# Designing a minibinder against an AMP-binding enzyme C-terminal domain

The target was an AMP-binding enzyme C-terminal domain-containing protein from Limnofasciculus baicalensis, and the sequence used may represent just one domain of it.

Target sequence: MEKAIATIPGVETVAVVARGETLRGKGIIAYCTLTPGKSLNQEEIQTACFEILPRRAIPDRICILEALPLLPTGKVDLQKLVDTATSVNKNK

The binder was a helical miniprotein of 94 residues.

Starting binder sequence: SAQRKMKALILRELINRKRNGKEITPYFFVNVMKRIVREIAREFGYSEELVYIEGQYEAWDALQELVAMGMLSKEEARELLRAFTKHVMDVLNN

The site on the target centred on a helical stretch bearing Gln42, Glu43, Gln46, Thr47, Phe50, Glu51 and Arg55. Beside it lay loop residues, including Thr22, Leu23, Arg24, Ile58 and Asp60, and a strand carrying Arg61 and Ile62. The binder faced this surface mainly with its third and fourth helices.

Each variant made one replacement in the template, meaning the best design up to that point, and was compared with it. All structures and outcomes described here were computed, and none was measured.

## 1. L92F

Replacing binder Leu92 with phenylalanine was predicted to be neutral. Leu92, near the end of helix 4, had rested against the target's Arg61, whereas the larger ring found no lasting partner. Binder Met89 meanwhile picked up a contact with target Gln42. The leucine contact was apparently either minor or compensated, and the starting design remained the template.

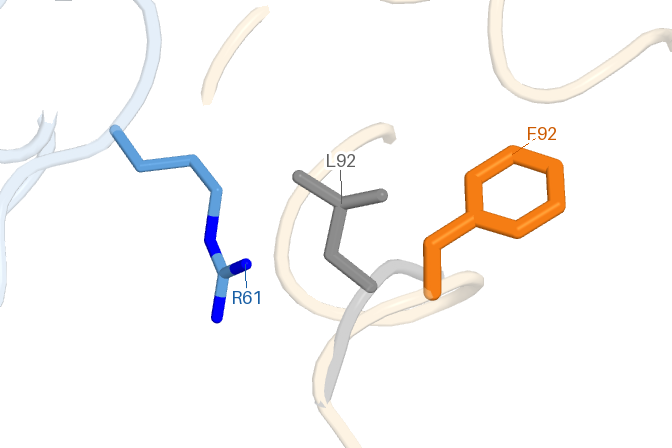
L92F is shown near target Arg61, with the old side chain in gray, the new one in orange and target residues in blue. Dashes in these pictures mark polar contacts in a single prediction; the description keeps to bonds found in a majority of the models.

## 2. E49Q

With glutamine in place of binder Glu49, predicted affinity was about the same. This replacement in helix 3 removed a negative charge while preserving size, but neither side chain engaged the target consistently. Binder Met89 again touched target Gln42, with no evident benefit. Glu49 was retained.

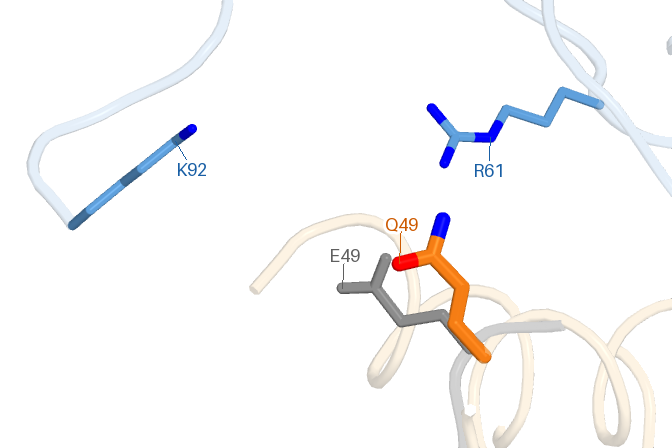
The E49Q replacement is drawn with target Arg61 and Lys92.

## 3. Y57F

The modelled interaction got stronger when binder Tyr57, in helix 3, became phenylalanine. The tyrosine had packed among target Arg24, Phe50, Arg55 and Ile58, and had hydrogen-bonded to Arg24 and to the backbone at Ile58 and Pro59. Phenylalanine kept the packing without those bonds, and binder Met89 gained a contact with target Gln46.

A hydroxyl entering an interface gives up its bonds to water, so new hydrogen bonds need not bring a net gain. The ring was probably the useful part of this residue. Y57F was carried into the template.

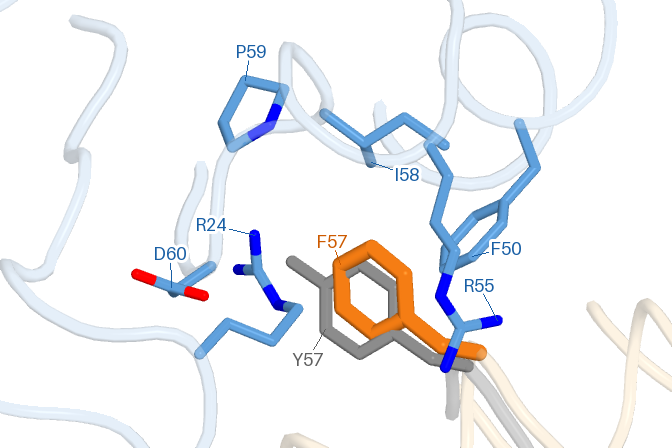
Y57F is shown among target Arg24, Phe50, Arg55, Ile58, Pro59 and Asp60.

## 4. T85A

Shortening binder Thr85 to alanine was predicted to be beneficial. From helix 4, threonine had touched target Glu43 and Gln46, while alanine touched only Glu43. Binder Met89 shifted from target Gln46 to Gln42, and binder Leu50 lost a contact with target Leu23.

These contacts alone did not explain the gain. Alanine favors a helix more than the beta-branched threonine does, and its smaller size may have eased a tight fit against the target helix. The template now held Y57F/T85A.

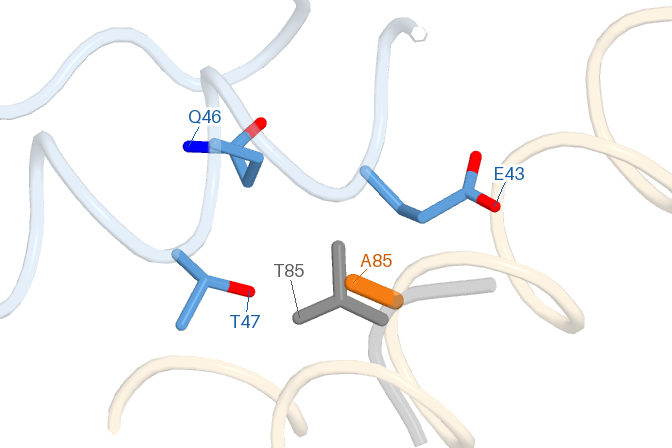
Binder replacement T85A appears beside target Glu43, Gln46 and Thr47.

## 5. R82G

Predicted affinity was lower with glycine in place of binder Arg82. The arginine, in helix 4, had lain against the acidic target residues Glu43 and Glu44. Glycine only grazed Glu43 and Thr47. Removing the side chain left little to meet the target, and glycine's flexible backbone may also have loosened the helix. The replacement was dropped.

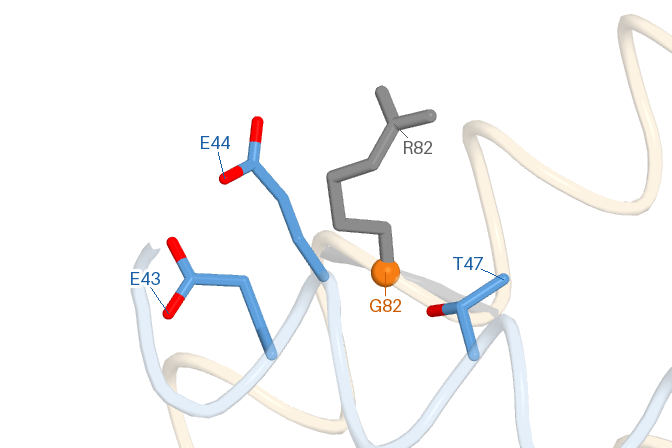
R82G is shown opposite target Glu43, Glu44 and Thr47.

## 6. R82K

Lysine at the same binder position left the modelled interaction essentially unchanged. Like arginine, it offered a long, positively charged side chain, and it lay against the same target residues, Glu43 and Glu44. Arginine's guanidinium group therefore seemed to have no special role here. With nothing gained, the template kept Arg82.

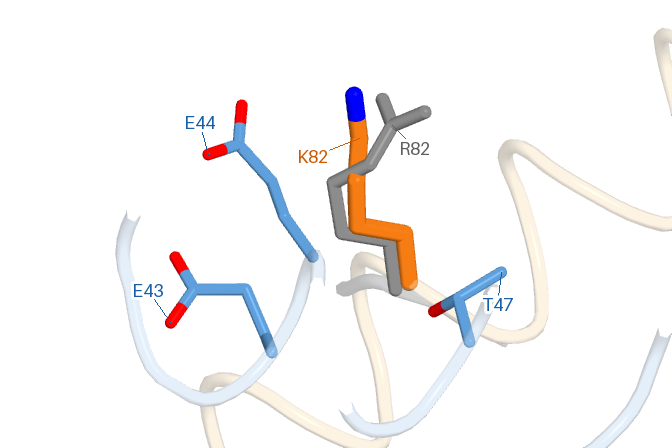
This view shows R82K with target Glu43, Glu44 and Thr47.

## 7. A85K

Changing binder Ala85 to lysine was predicted to be strongly deleterious. Alanine had sat against target Glu43, but the lysine variant could not be placed reliably on the target, so its contacts could not be interpreted.

A positive charge near a glutamate can look attractive, but the side chain carrying it must also fit. Together with the preference for alanine over threonine, this result suggested that there was little room at position 85. Ala85 stayed.

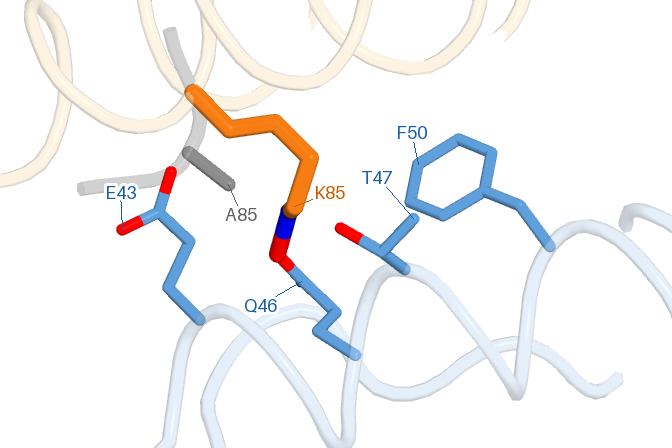
A85K is drawn with target Glu43, Gln46, Thr47 and Phe50.

## 8. W60Y

The modelled interaction got weaker when tyrosine replaced binder Trp60 in helix 3. Tryptophan had covered target Phe50 and Glu51 and formed a hydrogen bond to the Phe50 backbone. Tyrosine retained only the packing on Phe50. The salt bridge from binder Glu54 to target Arg55 also disappeared, as did the contact between binder Arg78 and target Thr47.

Being aromatic was apparently not enough, since the smaller ring reproduced neither the reach of the indole nor the bond from its NH group. The template kept Trp60.

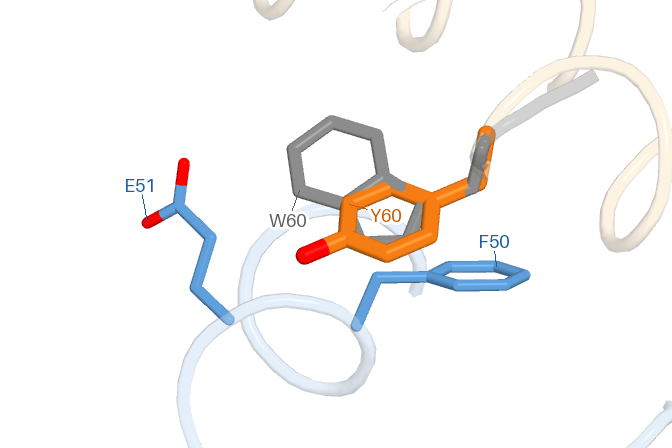
W60Y is shown next to target Phe50 and Glu51.

## 9. F57Y

Restoring tyrosine at binder position 57, now alongside Ala85, gave lower predicted affinity. Both rings packed among target Arg24, Phe50, Arg55 and Ile58, and both variants had a backbone hydrogen bond to Arg55. Tyrosine added a bond to the backbone of target Ile58, yet fared worse. As in variant 3, the hydroxyl may not have repaid the cost of leaving water. Phe57 remained in place.

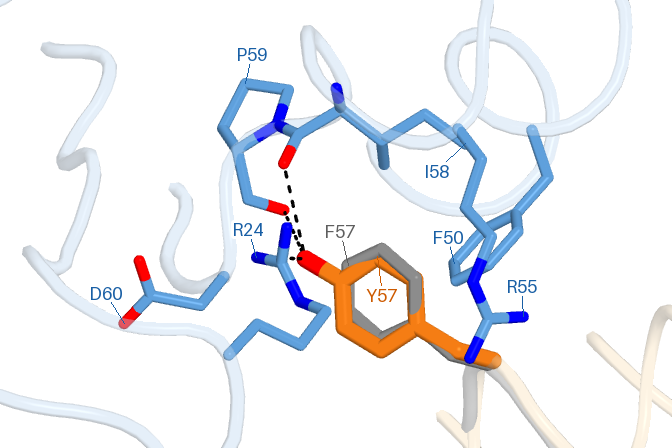
F57Y appears among target Arg24, Phe50, Arg55, Ile58, Pro59 and Asp60.

## 10. R78H

Histidine in place of binder Arg78 was predicted to be deleterious. The arginine, in helix 4, had packed against target Thr47 and Glu51 and formed a salt bridge with Glu51. Histidine touched both residues but made no salt bridge. It is shorter and mostly uncharged at neutral pH, so the lost charge pairing was the likely cause. Arg78 was kept.

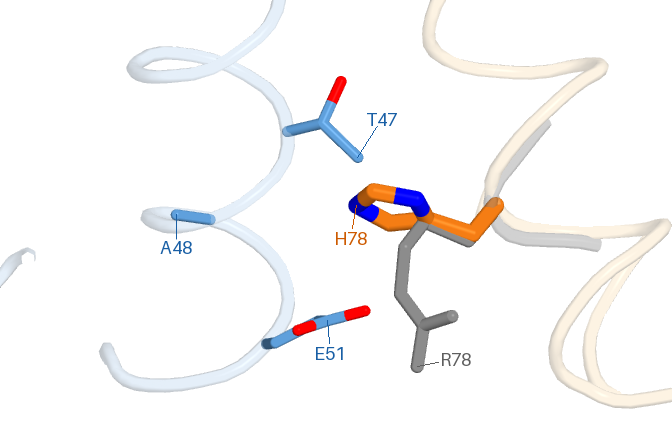
The R78H replacement is shown with target Thr47, Ala48 and Glu51.

## 11. R82N

Exchanging binder Arg82 for asparagine made no clear difference to predicted affinity. The shorter, neutral side chain gave up the contacts with target Glu43 and Glu44 and instead hydrogen-bonded to Thr47. Positive charge thus seemed dispensable here: arginine, lysine and asparagine each found a way to engage the target, and only glycine fell behind. The template was unchanged.

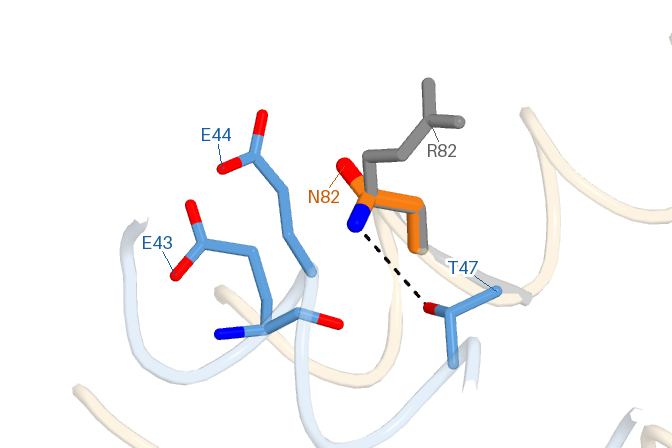
R82N is drawn near target Glu43, Glu44 and Thr47.

## 12. L81F

Predicted affinity was much higher when binder Leu81, in helix 4, became phenylalanine. Both side chains packed against target Thr47 and Phe50, but the broader aromatic ring probably covered that patch more fully.

The surrounding interface also adjusted. Binder Leu50 and Ile53 gained contacts with target Leu23 and Thr22, respectively, and binder Gln56 formed a hydrogen bond to target Gln46. Target Arg55 lost its salt bridges with binder Glu54 and Glu58 and its backbone hydrogen bond with binder Phe57. The improved fit seemed to outweigh these losses, and the template became Y57F/L81F/T85A.

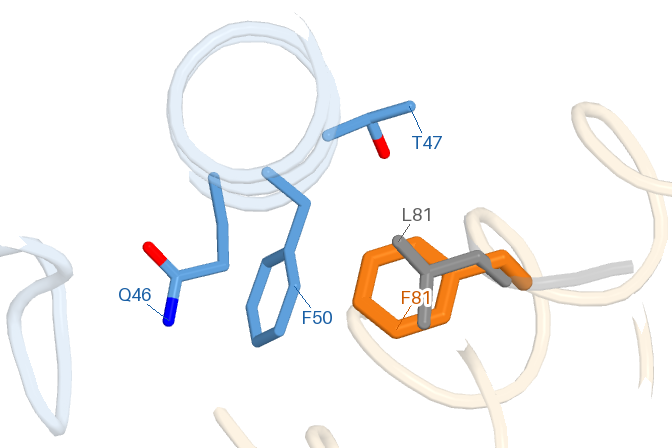
L81F is shown against target Gln46, Thr47 and Phe50.

## 13. M89I

Isoleucine at binder position 89 weakened the modelled interaction. Met89 had stretched from helix 4 across target Gln42, Gln46, Arg61 and Ile62, whereas isoleucine reached only Gln42 and Glu43. Binder Gln56 lost its hydrogen bonds to target Gln46 and the Asp60 backbone, and binder Asn93 lost its bond to target Gln42.

New salt bridges, from binder Glu58 to target Arg55 and from binder Arg82 to target Glu43, did not compensate. Methionine's long, flexible chain probably spanned the gap between the target's helix and strand better than a short, branched one could. Met89 was retained.

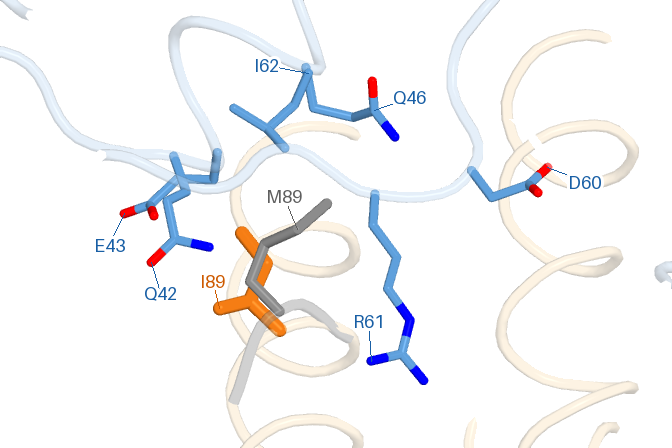
M89I is shown with target Gln42, Glu43, Gln46, Asp60, Arg61 and Ile62.

## 14. E54Y

Replacing binder Glu54 with tyrosine lowered predicted affinity. In this template the glutamate, on helix 3, lay against target Leu23 and Arg24 and formed a salt bridge with Arg24. Tyrosine merely brushed target Lys26. Binder Ile53 also lost touch with target Thr22, and binder Phe57 with target Arg24.

The acid may have helped to hold this target loop against the binder, which a bulky neutral ring failed to do. The template kept Glu54.

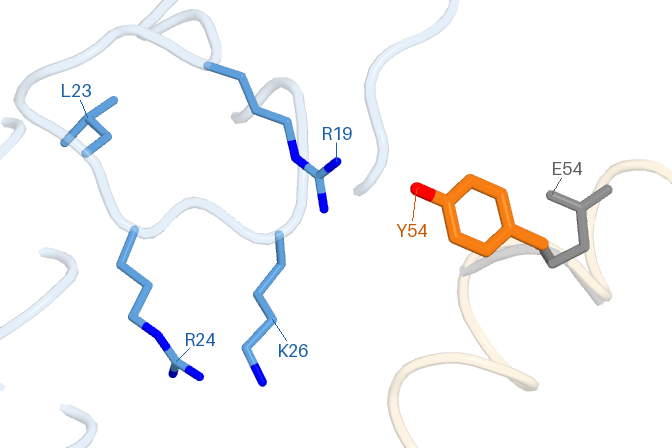
E54Y appears beside target Arg19, Leu23, Arg24 and Lys26.

## 15. A2P

Proline in place of binder Ala2 was predicted to be neutral. Alanine had made no persistent contact with the target, and proline only skimmed target Leu23. Proline disrupts the middle of a helix but is often tolerated in the first turn, which may explain its lack of effect at the start of helix 1. It was not carried forward.

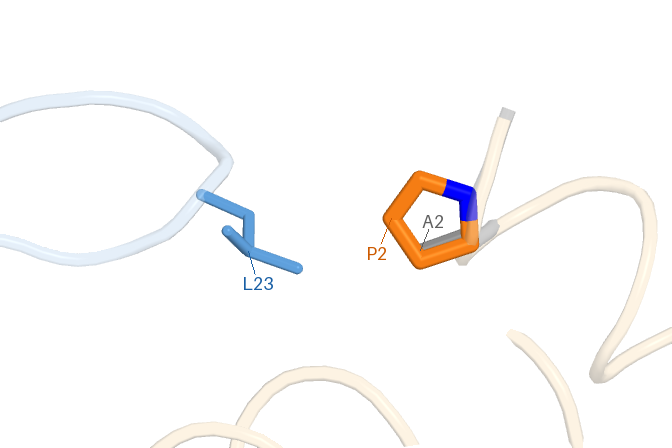
A2P is drawn near target Leu23.

## 16. F57Y

With Phe81 now present, returning binder Phe57 to tyrosine left predicted affinity about where it was. Either ring packed among target Arg24, Phe50, Arg55 and Ile58, and tyrosine again added a hydrogen bond to the Ile58 backbone.

The same replacement had been predicted to be deleterious in variant 9, and the contacts did not explain the difference. The hydroxyl's cost may have depended on the surrounding fit, although it gave no advantage in any comparison. Phe57 stayed in the template.

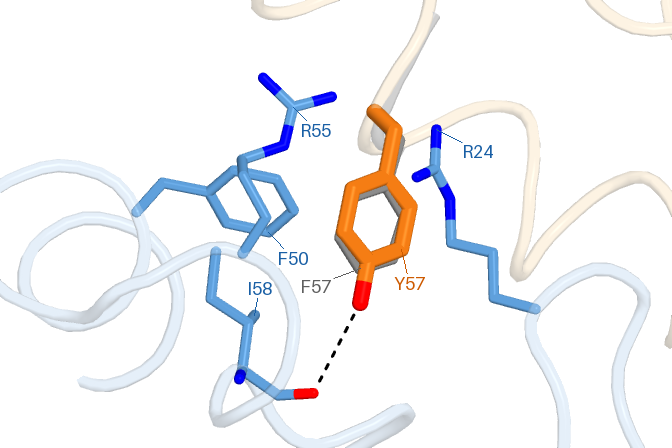
F57Y is shown with target Arg24, Phe50, Arg55 and Ile58.

## 17. F81A

The modelled interaction became far weaker when binder Phe81 was cut back to alanine. The ring had lain against target Thr47 and Phe50, while the methyl group hardly reached Thr47. Binder Gln56 lost its hydrogen bonds to target Gln46 and the Asp60 backbone, and binder Met89 lost contact with target Arg61.

Binder Glu54 and Glu58 regained salt bridges with target Arg55, and binder Arg82 touched target Thr47, without rescuing the variant. The poor showing of both leucine and alanine relative to phenylalanine suggested that this position needed a large nonpolar surface. Phe81 was kept.

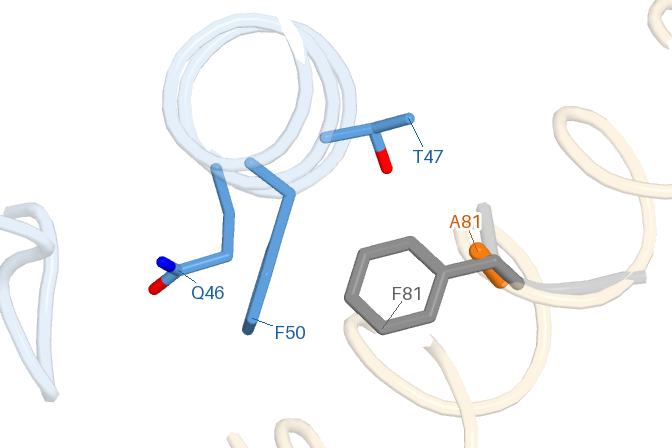
F81A is shown opposite target Gln46, Thr47 and Phe50.

## The final design and what this target favors

The best design carried Y57F/L81F/T85A. Its predicted affinity was much higher than that of the starting binder, and its interface was modelled with confidence.

Final binder sequence: SAQRKMKALILRELINRKRNGKEITPYFFVNVMKRIVREIAREFGYSEELVYIEGQFEAWDALQELVAMGMLSKEEARELFRAFAKHVMDVLNN

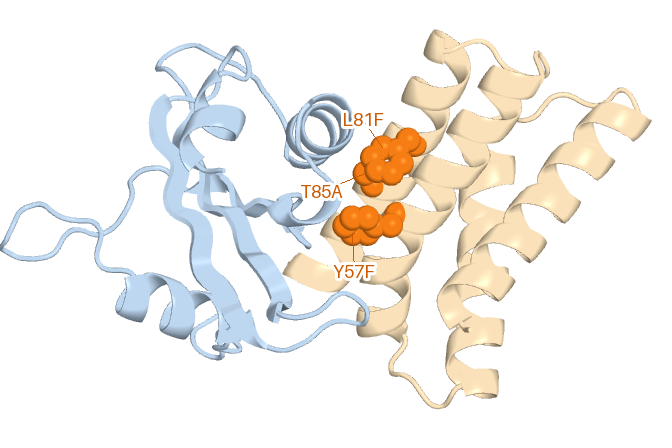
The whole final complex is shown with the target in pale blue, the binder in pale orange and the side chains that differ from the start as orange spheres.

The predictions favored an aromatic cluster around target Phe50, formed by binder Phe57, Trp60 and Phe81. Phenylalanine at 81 gave the largest predicted gain, tryptophan outperformed tyrosine at 60, and phenylalanine matched or beat tyrosine at 57. Along helix 4, they favored a small residue at 85, facing target Glu43, and a long, flexible methionine at 89, reaching toward target Arg61 and Ile62.

Around this core, the favored charges were binder Arg78, paired with target Glu51, and binder Glu54, paired with target Arg24. Binder position 82 accepted several polar side chains, and the replacements tried at 2, 49 and 92 made little difference.

The models argued against a smaller side chain at binder position 60 or 81, lysine at 85, glycine at 82, isoleucine at 89, and giving up the charges at 54 and 78. They also gave no reason to trade close packing for extra salt bridges to target Arg55, since the variants that gained those bridges while losing packing were predicted to bind more weakly.